Interviewer: What is the target, and where is its site?

Designer: It is heat shock protein 67Bb from Trypanosoma, or possibly one domain of it. The site is a short loop and the helices around it.

Interviewer: The target sequence is: MPLNYDQMVDLVNRNQSGESHIPIIDVRGEDEVSDTGMIPTAVNVPLNELADAVHLKDSAFAEKYGSEKPEKSKPVVLYCLKGMRAEKAREVLEQEGYTAINTYPGSWEEWSAHH

The starting design, an 87-residue minibinder, is: MSEELERLLAERAILQRIRRALDHTMHDIYQEALALRAESGSEARQAEIDAVYNPIADTYFAAQDVLHARIEELRAMIEEVRRRLRQ

Backbone model:
Amino acid sequence: MPLNYDQMVDLVNRNQSGESHIPIIDVRGEDEVSDTGMIPTAVNVPLNELADAVHLKDSAFAEKYGSEKPEKSKPVVLYCLKGMRAEKAREVLEQEGYTAINTYPGSWEEWSAHH
Amino acid sequence: MSEELERLLAERAILQRIRRALDHTMHDIYQEALALRAESGSEARQAEIDAVYNPIADTYFAAQDVLHARIEELRAMIEEVRRRLRQ
């Protein structure tokens, strides 16, 4: 289910306060994220690595990406630069058994325009 | 050795710039496909749009995998050269 900007702000605020622990994954390339930063509380898992990443053991995922691996039955939010890669990432995670996948289609382009 | 590091960094930078250009072009194609689907009044027309778009997207993602693999290879080579320079 796609989130709009206001819903993303609410999610980020709840993650920062500890009221929520919903993972936010930026699927852009590492070079893009190095250049711009990420949405607060997000972790970067490039799209090209995503399928392999979710097959890692929990400790290996946390070591490589800096966050707990998302559980397949619990919500996760995906975004990229402009939405296309996030939509592909949703398909990838669906094939891996994830059942509660959301996207932020406005992605970094929309977020950075407000911040 | 310092020339080797410079060459590897330059190659990675070139690949990253080309990848970003591909991403921007594909984003425009994606948005056009969405607009065409939104204008459609039928499942048959939407299927026609998808039949054009999906192979293009598949080709783009395959190219992205090739670029990613080479960029990761260069990252490893760069780290090895840097490790040797620290010794």

How are changes judged?

Designer: Structures and outcomes alike come from computer predictions, with nothing measured. Each variant is made from the best design so far, the baseline, and compared with it.

Interviewer: The binder's Phe61, in helix 2, rests against the target's Leu47 and Lys88, while its Arg75 has no stable contact. Would Phe61Leu with Arg75Ser bind more weakly or more strongly?

Designer: Much more weakly, the prediction says, with no reliable placement on the target. Leucine may fill the ring's space poorly, but this pair cannot separate the two changes.

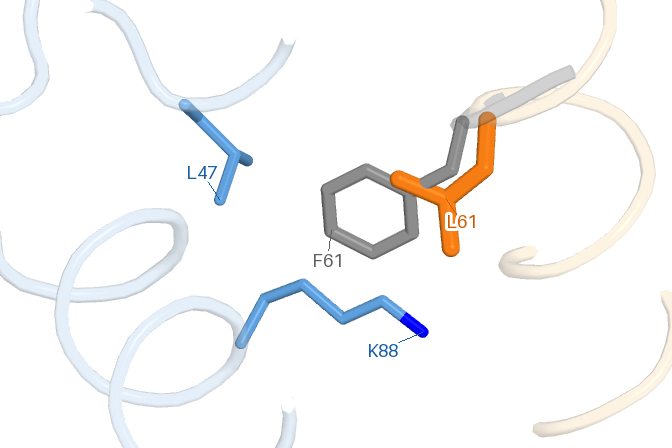
Phe61Leu overlaid on the baseline pose, with the old side chain gray, the new one orange and the target's Leu47 and Lys88 blue. These views use one predicted model apiece and draw its polar contacts as dashes; the discussion ignores those that don't recur across predictions.

Interviewer: Asp65, in binder helix 2, hydrogen-bonds to the target's Asn48. How does Asp65Asn look?

Designer: Poor; predicted binding deteriorates and the pose is uncertain. Asparagine is similar in size but neutral, so the charge may matter.

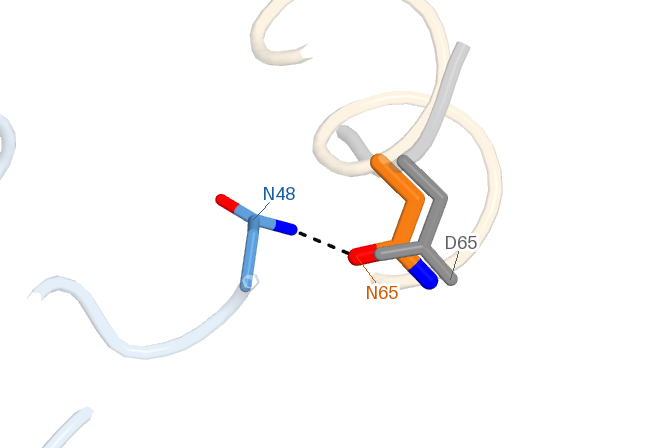
Asp65Asn beside the target's Asn48.

Interviewer: Further along, the binder's Glu72 lies near like charges, the target's Glu30 and Glu49. Does Glu72Gln leave binding increased, decreased or unchanged?

Designer: Decreased, as modelled, with no dependable pose. Removing a repulsion would ordinarily help, so the contacts don't explain this.

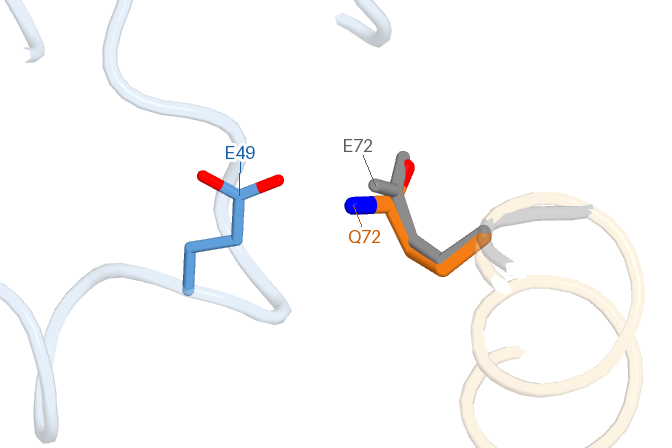
Glu72Gln overlaid on the baseline pose, near the target's Glu49.

Interviewer: Glu72Asp keeps that charge on a shorter side chain. Is it fair to say it outperforms the baseline?

Designer: No, it is predicted to underperform, and its placement is unclear. Neither shortening nor neutralizing this residue helps alone.

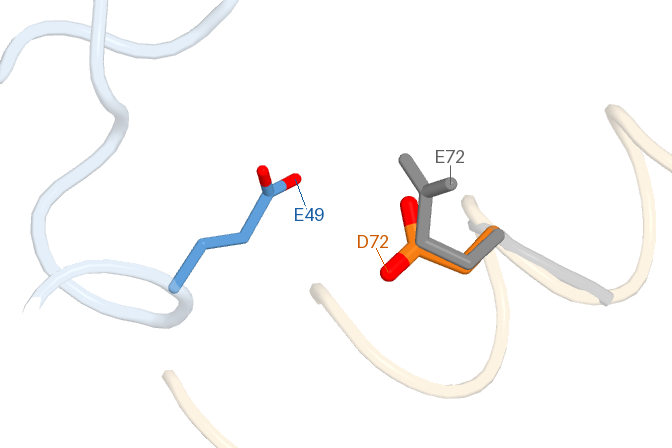
Glu72Asp overlaid on the baseline pose, near the target's Glu49.

Interviewer: Tyr60, in binder helix 2, leans on the target's Met84. Which binds more strongly, Tyr60Trp or the baseline?

Designer: The baseline, by prediction. The variant finds no convincing fit, perhaps because the larger ring crowds Met84.

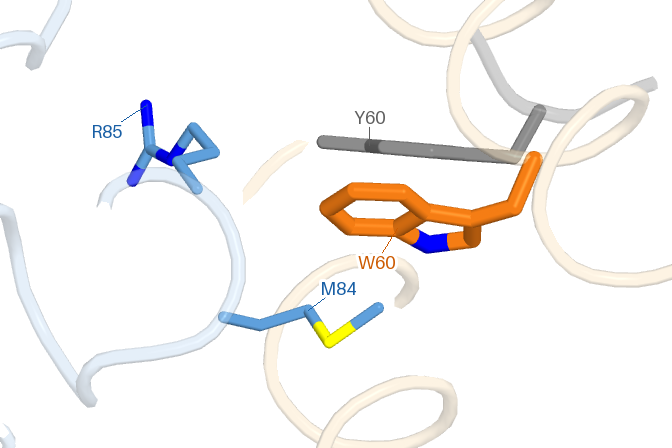
Tyr60Trp with the target's Met84 and Arg85.

Interviewer: Tyr53, on the same helix, only grazes that methionine. Would Tyr53Asp be weaker or stronger?

Designer: Weaker is the expectation, with the pose in doubt. A charge may be unwelcome near that nonpolar patch, though so marginal a contact explains little.

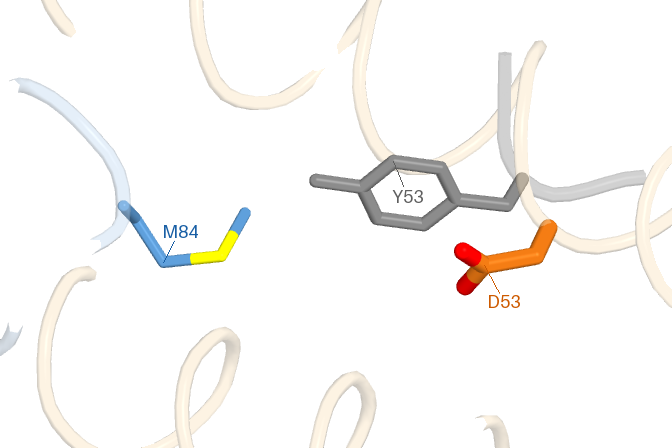
Tyr53Asp near the target's Met84.

Interviewer: Gln64, also in helix 2, brushes the target's Asn48, and the binder's Glu72 still has its acidic neighbors. How does Gln64Asp with Glu72Gln look?

Designer: Promising: predicted binding improves, and both changes enter the baseline. Asp64 hydrogen-bonds to Asn48, while Gln72 has no lasting contact. In binder helix 1, Arg19 trades its salt bridge with the target's Asp31 for a hydrogen bond to Asn48, and Arg20 loses its bond to Asp31's backbone. Since Glu72Gln alone hurts, Asp64 probably drives the gain, at least with Gln72 present.

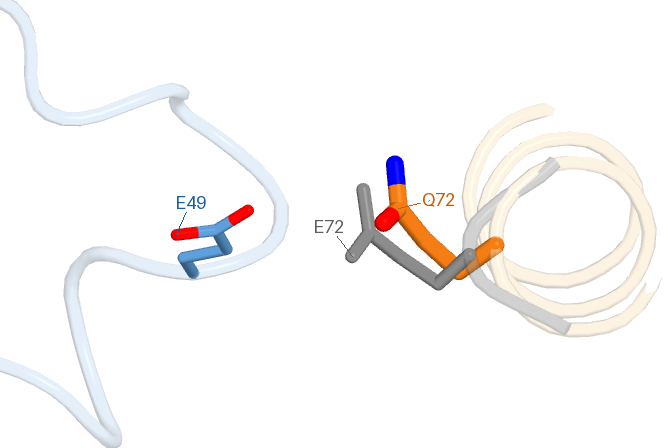
Glu72Gln near the target's Glu49.

Interviewer: The binder's Arg75, in helix 2, now forms a salt bridge with the target's Glu30. How would you classify Arg75Ser?

Designer: Predicted binding is about unchanged, so the baseline keeps arginine. Serine makes no persistent contact, so the bridge seems dispensable. That also points to Phe61Leu as the trouble in the earlier pair, although the baseline differs.

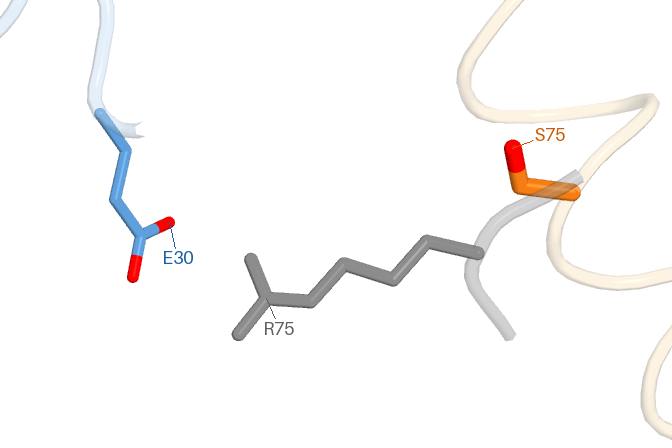
Arg75Ser with the target's Glu30.

Interviewer: Asp65Gln replaces one of the binder's hydrogen-bond partners for the target's Asn48. Does it outperform the baseline?

Designer: No, it falls far short in the prediction, without a trustworthy pose. Losing the charge while adding length may spoil that bond.

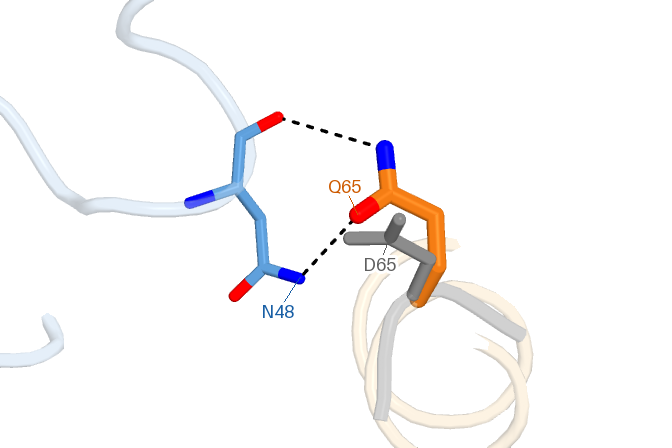
Asp65Gln beside the target's Asn48.

Interviewer: The binder's Arg19 and Asp64 also bond to Asn48. How does Arg19Tyr with Asp64Gln rank against the baseline?

Designer: The baseline is expected to bind far more strongly, and the variant cannot be placed reliably. Two bonds to Asn48 are at stake, and either change could be responsible.

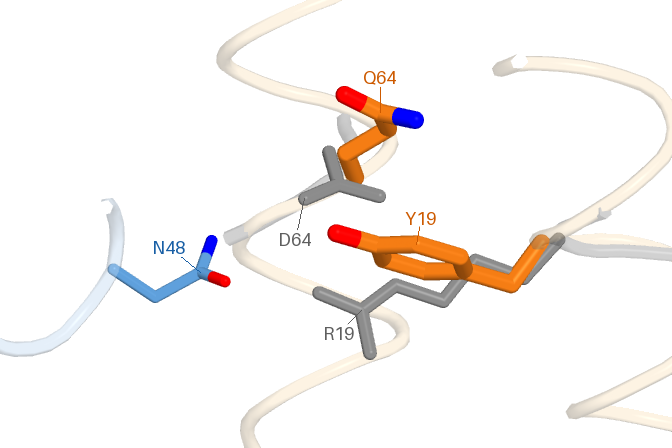
Arg19Tyr and Asp64Gln overlaid on the baseline pose, around the target's Asn48.

Interviewer: Tyr30, in binder helix 1, covers the target's Gly83 and Met84. Pair Tyr30Arg with Asp65Lys, at the Asn48 contact: weaker or stronger?

Designer: Far weaker, most likely, with no clear computed pose. The pair removes an aromatic contact and reverses a charge, and either could do harm.

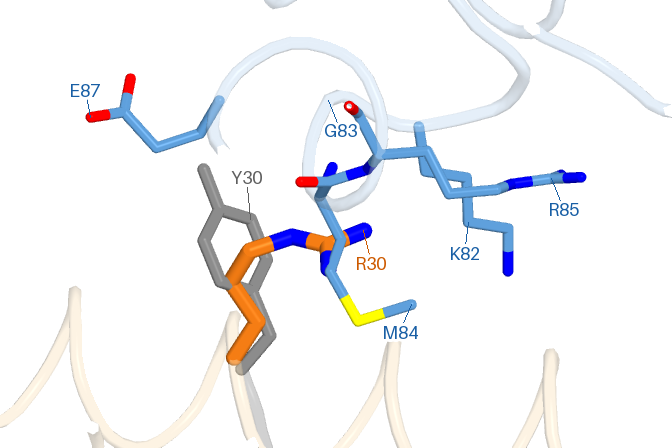
Tyr30Arg overlaid on the baseline pose, with the target's Lys82, Gly83, Met84, Arg85 and Glu87.

Interviewer: The binder's Phe61 now nestles among the target's Leu47, Met84 and Lys88. How does Phe61Lys look?

Designer: Very poor; modelled binding drops sharply and the pose is unresolved. Lysine presumably sacrifices nonpolar packing while bringing a positive charge near Lys88.

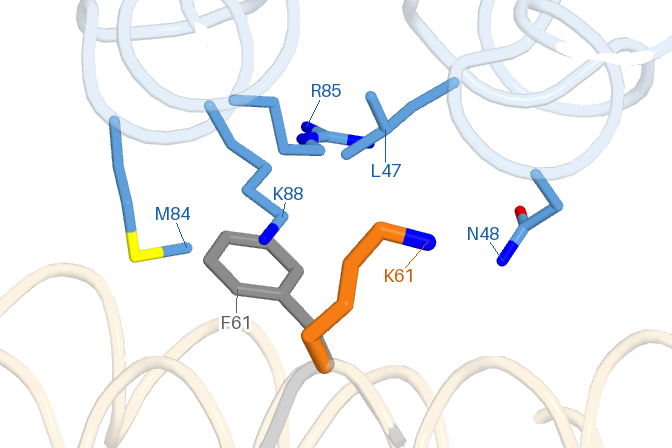
Phe61Lys overlaid on the baseline pose, among target residues including Leu47, Met84 and Lys88.

Interviewer: On this baseline, where Asp65 still bonds to the target's Asn48, does Asp65Asn increase binding, decrease it or leave it unchanged?

Designer: It decreases predicted binding again. Asparagine keeps the hydrogen bond, but the binder's Tyr60 loses contact with the target's Met84. The charged aspartate may make a firmer bond that holds helix 2 in position.

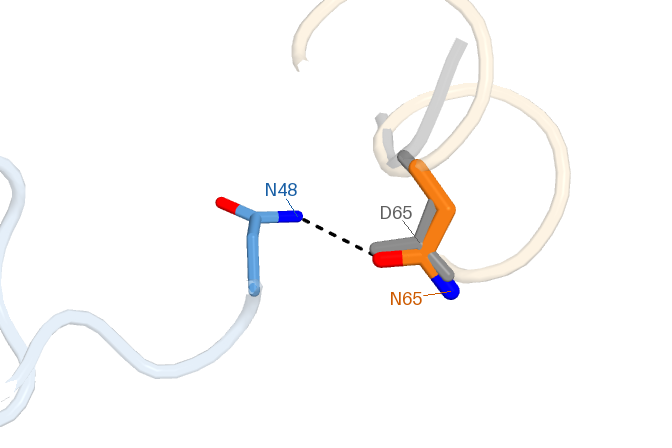
Asp65Asn with the target's Asn48.

Interviewer: Arg19Met alters helix 1's link to Asn48. Would you say it beats the baseline?

Designer: No, it is predicted to do much worse, with no settled placement. Methionine is long but cannot donate arginine's hydrogen bonds, which suggests the polar tip matters.

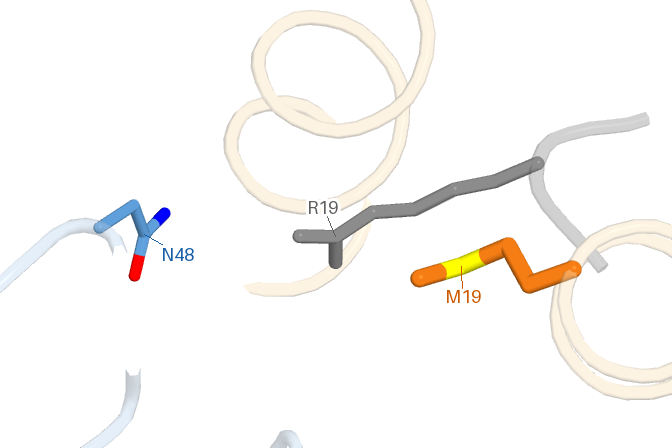
Arg19Met beside the target's Asn48.

Interviewer: Asp23, in binder helix 1, forms a salt bridge with the target's Arg85. Which ranks higher, Asp23Ser or the baseline?

Designer: The variant appears stronger in the prediction and becomes the baseline. Serine only skims the target's Met84 and Arg85. However, the binder's Gln16 now meets the target's Asp31, its Arg20 regains the bond to that residue's backbone, and its His27 reaches the target's Leu81. A small neutral residue may let the helix settle better, outweighing the lost bridge.

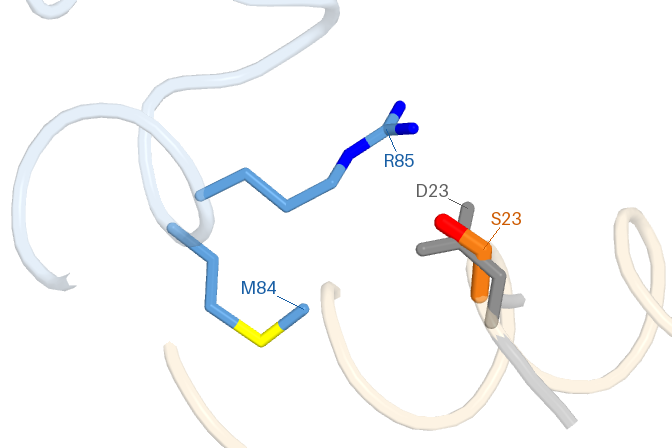
Asp23Ser with the target's Met84 and Arg85.

Interviewer: Tyr30Pro replaces the binder's ring over the target's Gly83 and Met84. Weaker or stronger?

Designer: Much weaker, as computed, and no credible pose emerges. Proline gives up the aromatic surface and lacks a backbone NH, so it probably disrupts helix 1 too.

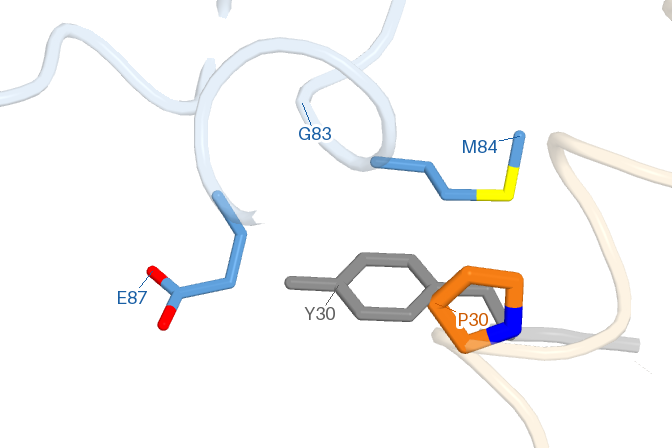
Tyr30Pro overlaid on the baseline pose, with the target's Gly83, Met84 and Glu87.

Interviewer: His27, in binder helix 1, lies against the target's Leu81, Lys82 and Met84. How does His27Glu look?

Designer: Very promising: predicted binding improves greatly, and the change is kept. Glutamate retains those contacts, hydrogen-bonds to the target backbone at Lys82, Gly83 and Met84, and forms a salt bridge with Arg85. The binder's His24 also gains a bond to the target's Glu32 and contact with Leu81, while its Gln31 meets Lys82. The target loop runs into a helix here, and such places often expose backbone NH groups. With Arg85 alongside, that likely makes a cradle for a carboxylate.

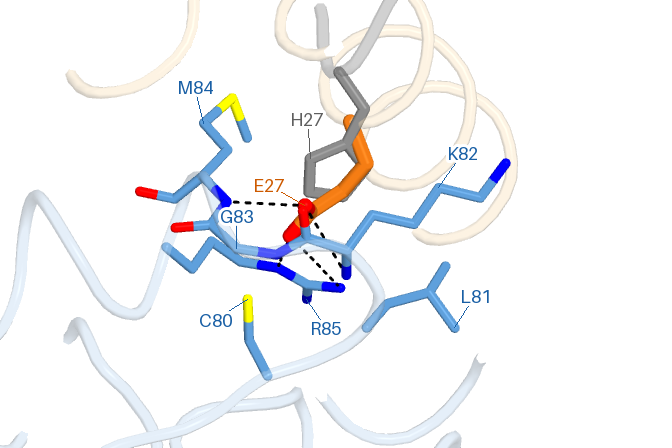
His27Glu with the target's Cys80 through Arg85.

Interviewer: Which design is best overall?

Designer: The one carrying Asp23Ser, His27Glu, Gln64Asp and Glu72Gln. It is predicted to bind far better than the start, with a confidently modelled interface.

Its sequence is: MSEELERLLAERAILQRIRRALSHTMEDIYQEALALRAESGSEARQAEIDAVYNPIADTYFAADDVLHARIQELRAMIEEVRRRLRQ

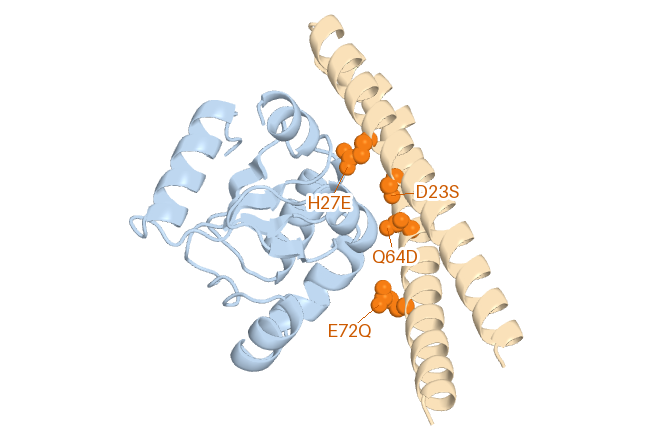
The final complex, with the target pale blue, the binder pale orange and the side chains that differ from the start as orange spheres.

Interviewer: So what does this target want from a binder?

Designer: The predictions favor three features. The first is glutamate at binder position 27, engaging the target's loop backbone and Arg85, with a small neutral serine at 23. The second is a polar cluster around the target's Asn48, made of arginine at 19 and aspartates at 64 and 65. The third is aromatic packing around the target's Met84 and Leu47, from the binder's Tyr30, Tyr60 and Phe61.

They disfavor amides at 65, methionine at 19, lysine and probably leucine at 61, tryptophan at 60, aspartate at 53 and proline at 30. Simple charge pairing is a poor guide: the salt bridges from binder positions 23 and 75 appear expendable, and removing the like charge at 72 does not help by itself.